# Tuning a nanobody against a putative pre-16S rRNA nuclease

The nanobody covers a patch made of one face of a helix, a neighbouring strand and nearby loops. This surface belongs to a putative pre-16S rRNA nuclease from Chloroflexota. All structures and binding effects described here are computed, not measured.

Target sequence: MKLLGLDVGDRRIGVAVSDATGLIATPLEIVHRTSRVQDFRRIASLLREQQAGGLVVGHPLNDDGSASAQAQRIERYVATLAEALRAEGLDVPIIFWDERFSTQRAEEAVALSGRRSRQRRGHIDAVAAAVILQDYLDEQRPPAAPPEEDIS

Starting nanobody: QVQLVESGGGLVQPGGSLRLSCAASGFKEPIFAMAWFRQAPGKEREGVSWLFGDGDVTTYVDSVKDRFTISRHNANNTVYLQMNMLKPEDTAIYYCAAVVGGYFTWTSTFIKYWGQGTQVTVSS

At the start, the nanobody's CDR2 loop lies along the target helix from E75 to E83, while its CDR3 loop makes backbone hydrogen bonds with the target strand at I94 and F96. Each design is built on, and compared with, the best so far, called the template. Edits are always to the nanobody.

## 1. V57I+Y103F

Set against the template, the V57I+Y103F variant is predicted to bind about equally well. In CDR2, I57 touches target E75 and R76 as valine does, and in CDR3, F103 still rests on target I95. The tyrosine hydroxyl therefore seems dispensable here. The template stays as it is.

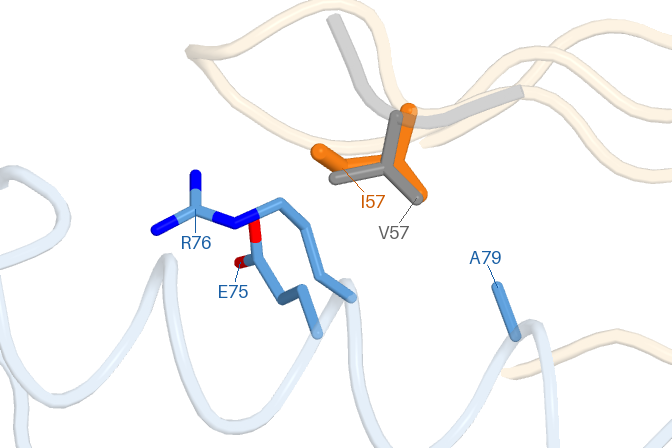
V57I beside target E75, R76 and A79, with the old side chain gray, the new one orange and the target residues blue. Throughout, dashed lines are the polar contacts of just the one model drawn; the text follows the consensus of the predictions, so the two can differ.

## 2. G53V+G102R

The predicted affinity for G53V+G102R is improved. In CDR2, V53 makes no lasting target contact. In CDR3, R102 keeps glycine's backbone hydrogen bond with target F96, adds packing against target L61 and F96, and hydrogen-bonds to the target G65 backbone. Elsewhere, binder W106 gains contact with target A82, while binder F52 loses target A79.

Arginine's long reach and polar tip plausibly explain the gain, though neither edit is tested alone. Both enter the template.

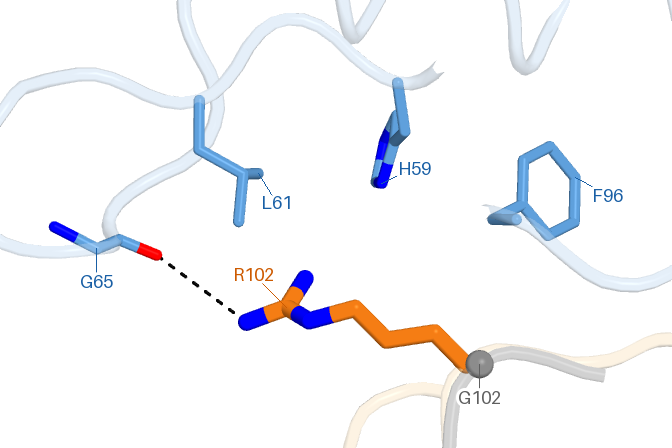
G102R with target H59, L61, G65 and F96.

## 3. F52G+G55A+T59H

After F52G+G55A+T59H, all in CDR2, the nanobody is expected to bind more loosely. G52 has no ring to lay against target E75 and F96, and H59 loses threonine's hydrogen bonds to target A79 and E83. Framework contacts with target E83 and R86 also go. The new contact of A55 with target Q72 apparently cannot compensate.

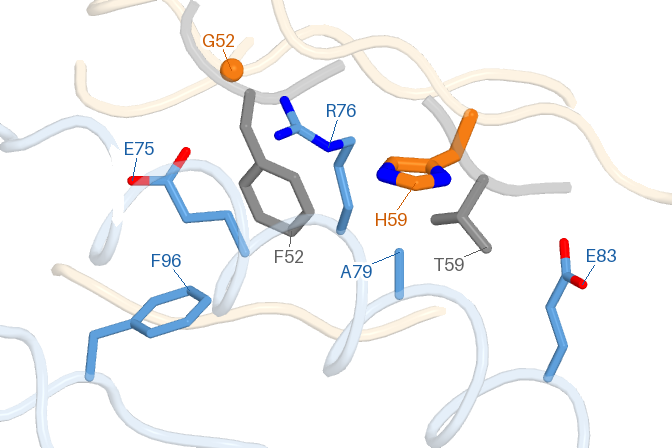
T59H and F52G with target E75, R76, A79, E83 and F96.

## 4. Y103W+T107V+F110M

The Y103W+T107V+F110M variant is modelled as a far weaker binder than the template. In the template's CDR3, Y103 meets target I95, F110 meets target P93, and T107 only grazes target D91. The variant has no reliable bound structure, so a poor fit for the bulkier tryptophan is only a guess.

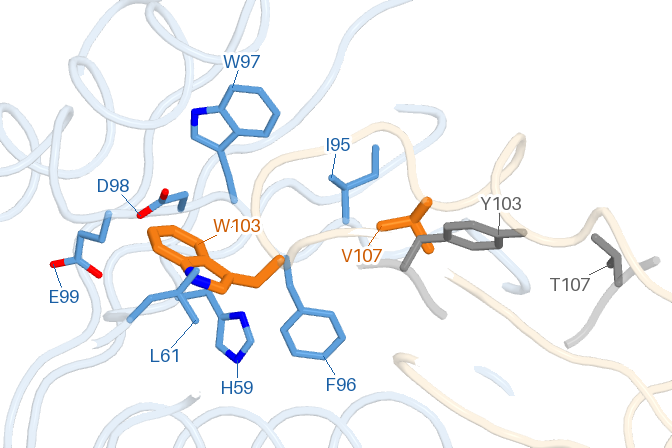
Y103W and T107V laid onto the template's pose, near target I95, F96 and W97.

## 5. T59R+R102F+Y103G

Computed affinity for T59R+R102F+Y103G is severely compromised, and no dependable complex emerges. The edits replace the side chains that hydrogen-bond to target A79, E83 and G65, and remove the ring lying on target I95. Weakening CDR2 and CDR3 together may leave too little to anchor the nanobody.

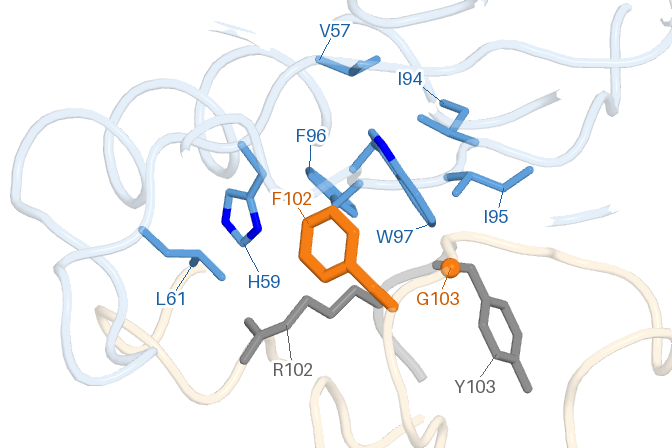
R102F and Y103G laid onto the template's pose, near target L61, I95 and F96.

## 6. R102N+Y103Q+F104H

With R102N+Y103Q+F104H, the nanobody is predicted to bind far more loosely, and its placement is uncertain. In the template, these CDR3 residues run along target I94 to F96, with F104 also touching target A82. Smaller, polar replacements probably cover this hydrophobic stretch poorly.

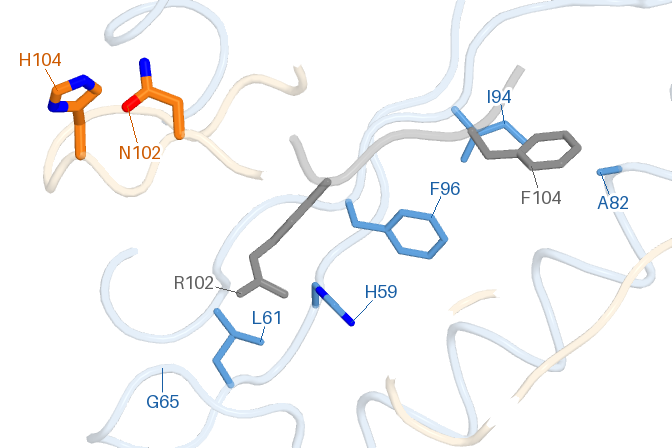
R102N and F104H laid onto the template's pose, near target G65, A82, I94 and F96.

## 7. F52N+Y103A+F104T

Compared with the template, F52N+Y103A+F104T is a much weaker predicted binder. It strips out the aromatic rings that meet target E75, A82 and the strand from I94 to F96. Lost hydrophobic burial is a reasonable explanation, but there is no trustworthy pose to confirm it.

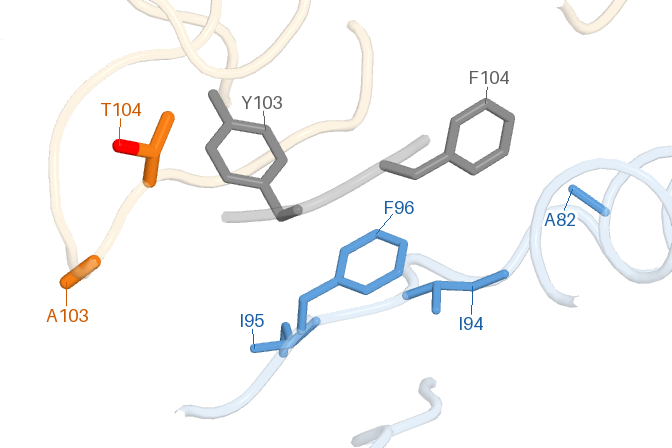
F104T and Y103A laid onto the template's pose, near target A82, I94, I95 and F96.

## 8. F104Y+W106Q+T107S

Modelled affinity for the CDR3 edits F104Y+W106Q+T107S is improved. Y104 keeps the backbone hydrogen bond with target I94, and its packing shifts from target A82 and I94 to V78, A79, A82 and F96. Q106 leaves target A82 and lies against E83 and R86, while S107 remains marginal.

Binder F32, D54 and V57 gain contacts with target H59, S66 and Q72, respectively, although binder T59 loses its hydrogen bonds and binder E46 its salt bridge to target R86. A ring better seated between helix and strand may outweigh those losses. All three edits join the template.

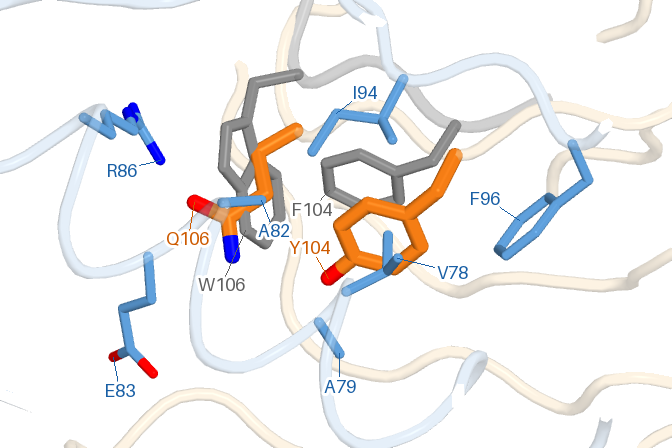
F104Y and W106Q with target V78, A79, A82, E83, R86, I94 and F96.

## 9. V57A+Y104F

After V57A+Y104F, binding is expected to be far looser. A57 only brushes target Q72 and R76, where valine packs against them, which suggests that alanine is too short. F104 keeps tyrosine's contacts, so these do not reveal whether the missing hydroxyl also matters.

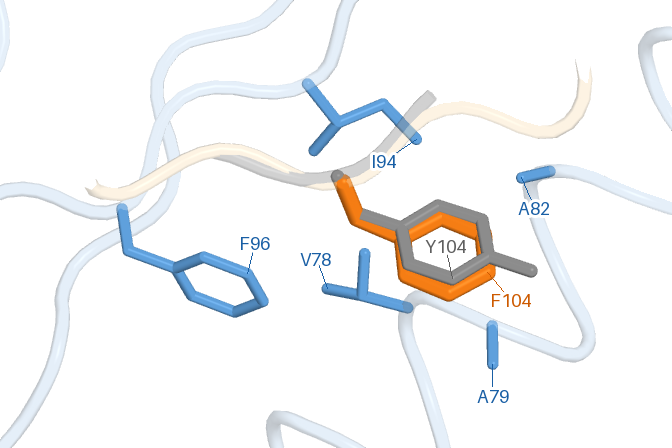
Y104F with target V78, A79, A82, I94 and F96.

## 10. D54N+R102Y

The D54N+R102Y variant is predicted to bind much more weakly than the template, with no credible bound arrangement. In the template, D54 of CDR2 hydrogen-bonds to the target A67 backbone, and R102 lies against target F96. Neutral asparagine may accept that bond less well, or a rigid ring may not fit where flexible arginine does.

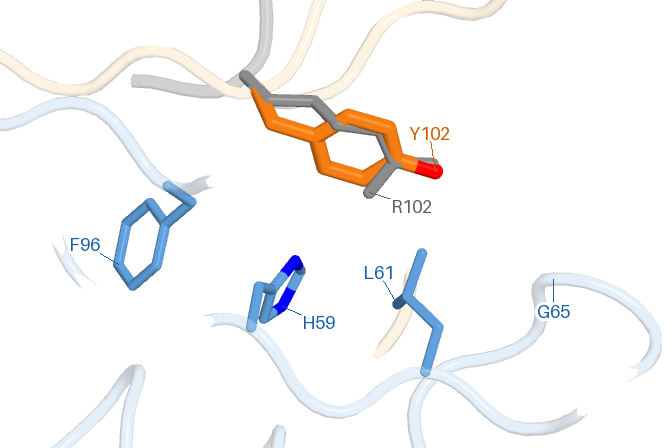
R102Y with target H59, L61, G65 and F96.

## 11. F52L+G55S

Predicted affinity for F52L+G55S falls sharply. L52 keeps contact with target E75 but loses F96, and binder D54 releases target S66 and A67. New hydrogen bonds form, including one from S55 to target E75, yet they appear to be a poor trade for the ring packing and the hold on the target loop.

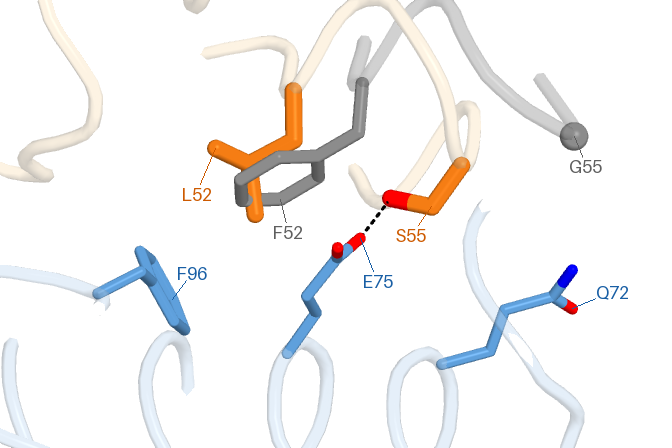
F52L and G55S with target Q72, E75 and F96.

## 12. D54Q+V57S+Q106H

With D54Q+V57S+Q106H, the nanobody is modelled to bind more loosely. The longer Q54 bonds to the target backbone at G65 instead of A67. S57 trades packing against target R76 for a hydrogen bond to E75, and H106 touches target A82 in place of E83. The new polar bonds may gain little because they compete with water.

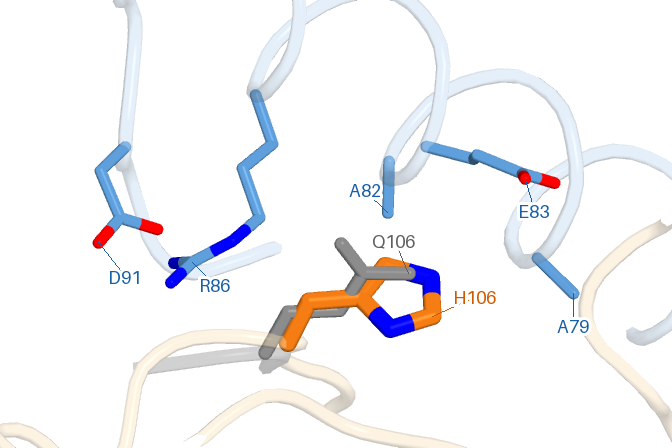
Q106H with target A82, E83 and R86.

## 13. F52I+Y103L+T109Q

Set against the template, F52I+Y103L+T109Q is computed to be a far weaker binder, and it cannot be placed reliably. T109 in CDR3 has no stable target contact to lose. Suspicion therefore falls on the other edits, whose branched side chains may not substitute for flat rings against target F96 and I95.

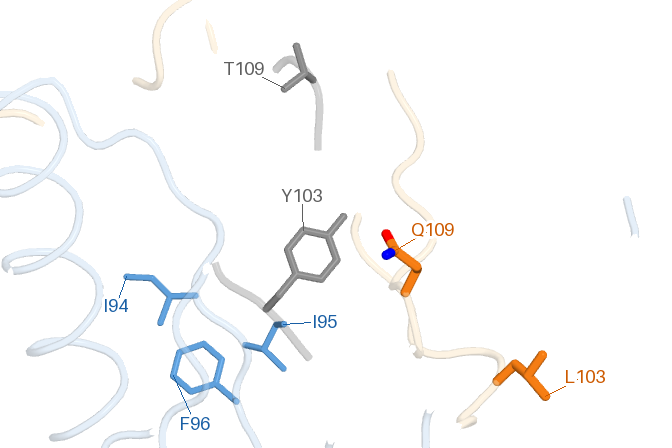
Y103L and T109Q laid onto the template's pose, near target I94, I95 and F96.

## 14. F52Q+Y104F

Expected affinity for F52Q+Y104F is badly compromised, and the bound geometry is unresolved. Glutamine puts a polar amide where a ring meets target F96, which may be costly. However, Y104F also appears in the large loss of design 9, so either edit could be responsible.

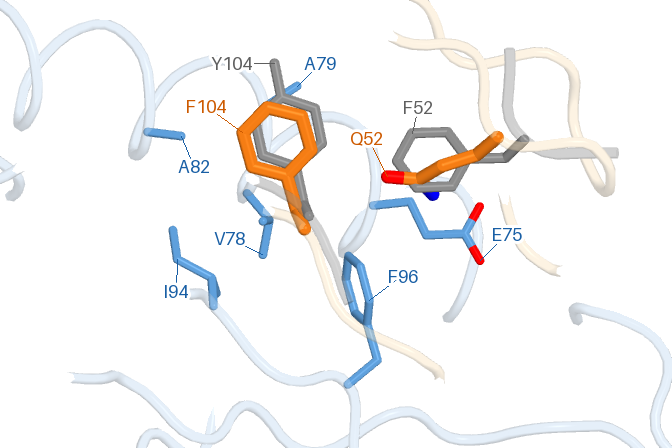
Y104F and F52Q with target E75, V78, A79, A82, I94 and F96.

## 15. D54K+R102H

After D54K+R102H, the nanobody is predicted to bind much more loosely. K54 reverses the charge and exchanges target S66 and A67 for a bond to the G65 backbone. H102 retains the backbone bond with target F96 but no longer packs against it, and framework D62 loses its bond to target E83. Backbone pairing alone seems insufficient.

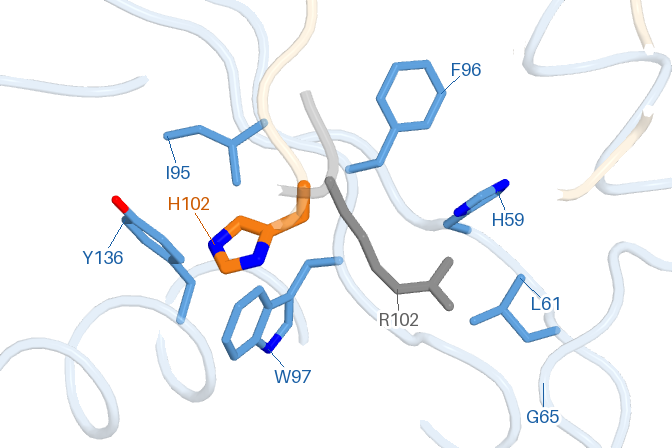
R102H with target H59, L61, G65 and F96.

## 16. D54E+Y103W

The D54E+Y103W variant is a far weaker predicted binder than the template and yields no convincing complex. Both edits keep the chemical class while enlarging the side chain. This suggests that size matters at target A67, at target I95, or at both.

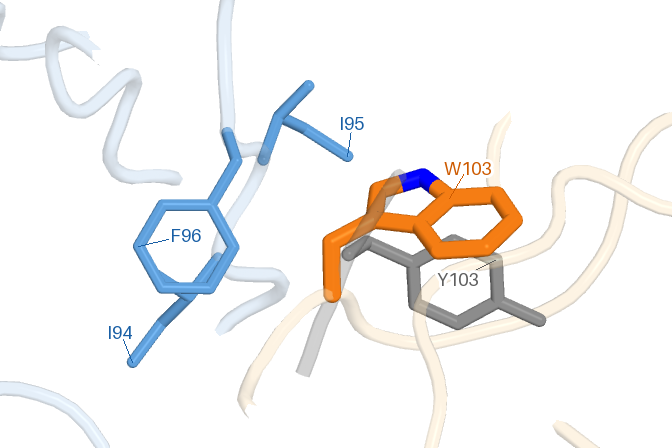
Y103W with target I94, I95 and F96.

## 17. F52L+V57N+F110Y

Computed affinity for F52L+V57N+F110Y is reduced. This time L52 keeps both target E75 and F96, and Y110 stays on target P93. However, N57 loses target Q72, and binder D54 leaves target S66 and A67 to sit near E75. The lost hydrogen bond and repulsion between these two acids could explain the decline.

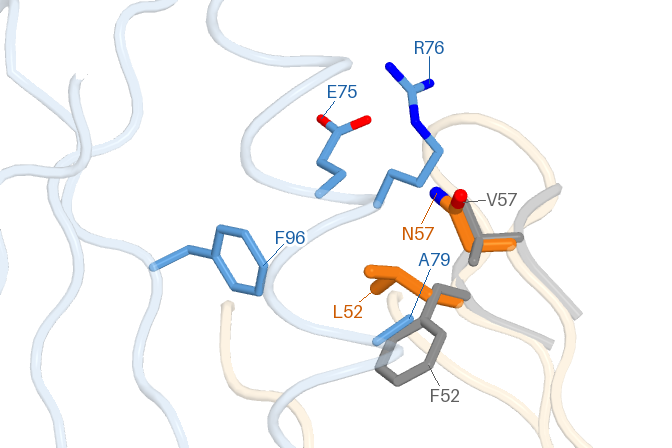
V57N and F52L near target E75, R76, A79 and F96, with the template laid onto the new pose.

## 18. R102N+Y104H

With R102N+Y104H, binding is expected to be far looser, and no well-defined pose is found. Both template residues pack against target F96, and Y104 also reaches the target helix. Shorter, polar side chains probably leave this space underfilled.

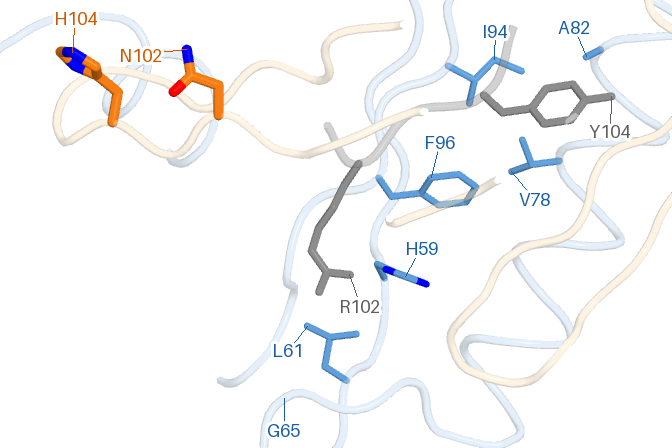
Y104H and R102N laid onto the template's pose, near target V78, A82, I94 and F96.

## The resulting nanobody

Design 8 is the best overall. It carries G53V+G102R+F104Y+W106Q+T107S, has a confidently modelled interface and is predicted to bind better than the starting nanobody.

Final sequence: QVQLVESGGGLVQPGGSLRLSCAASGFKEPIFAMAWFRQAPGKEREGVSWLFVDGDVTTYVDSVKDRFTISRHNANNTVYLQMNMLKPEDTAIYYCAAVVGRYYTQSSTFIKYWGQGTQVTVSS

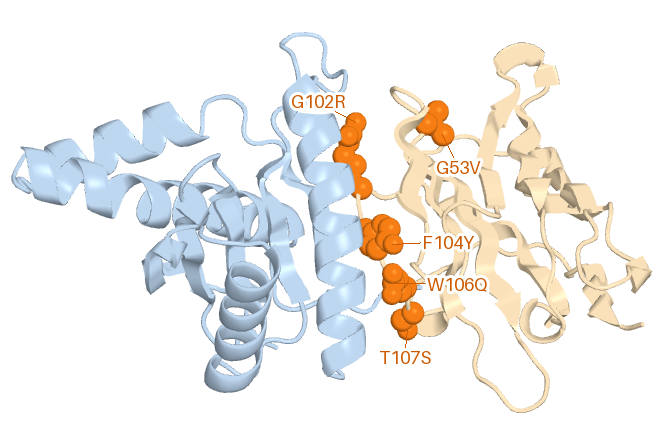
The whole final complex, with the target pale blue, the nanobody pale orange and side chains that differ from the start as orange spheres.

## What this target wants from a binder

The predictions favor a CDR3 that pairs its backbone with target I94 and F96 and covers the surrounding hydrophobic surface. That means arginine at binder position 102, tyrosine or phenylalanine at 103, and tyrosine at 104 between helix and strand. In CDR2, they favor phenylalanine at 52 against target F96, aspartate at 54 for the target A67 backbone, and valine or isoleucine at 57 against the helix.

Because the edits come in groups, each preference is an inference. The predictions argue against removing the rings at binder positions 52, 103 and 104, enlarging 103 to tryptophan, altering the length or charge of D54, and making 57 small or polar. On this surface, designs that give up packing for extra hydrogen bonds are predicted to bind less well.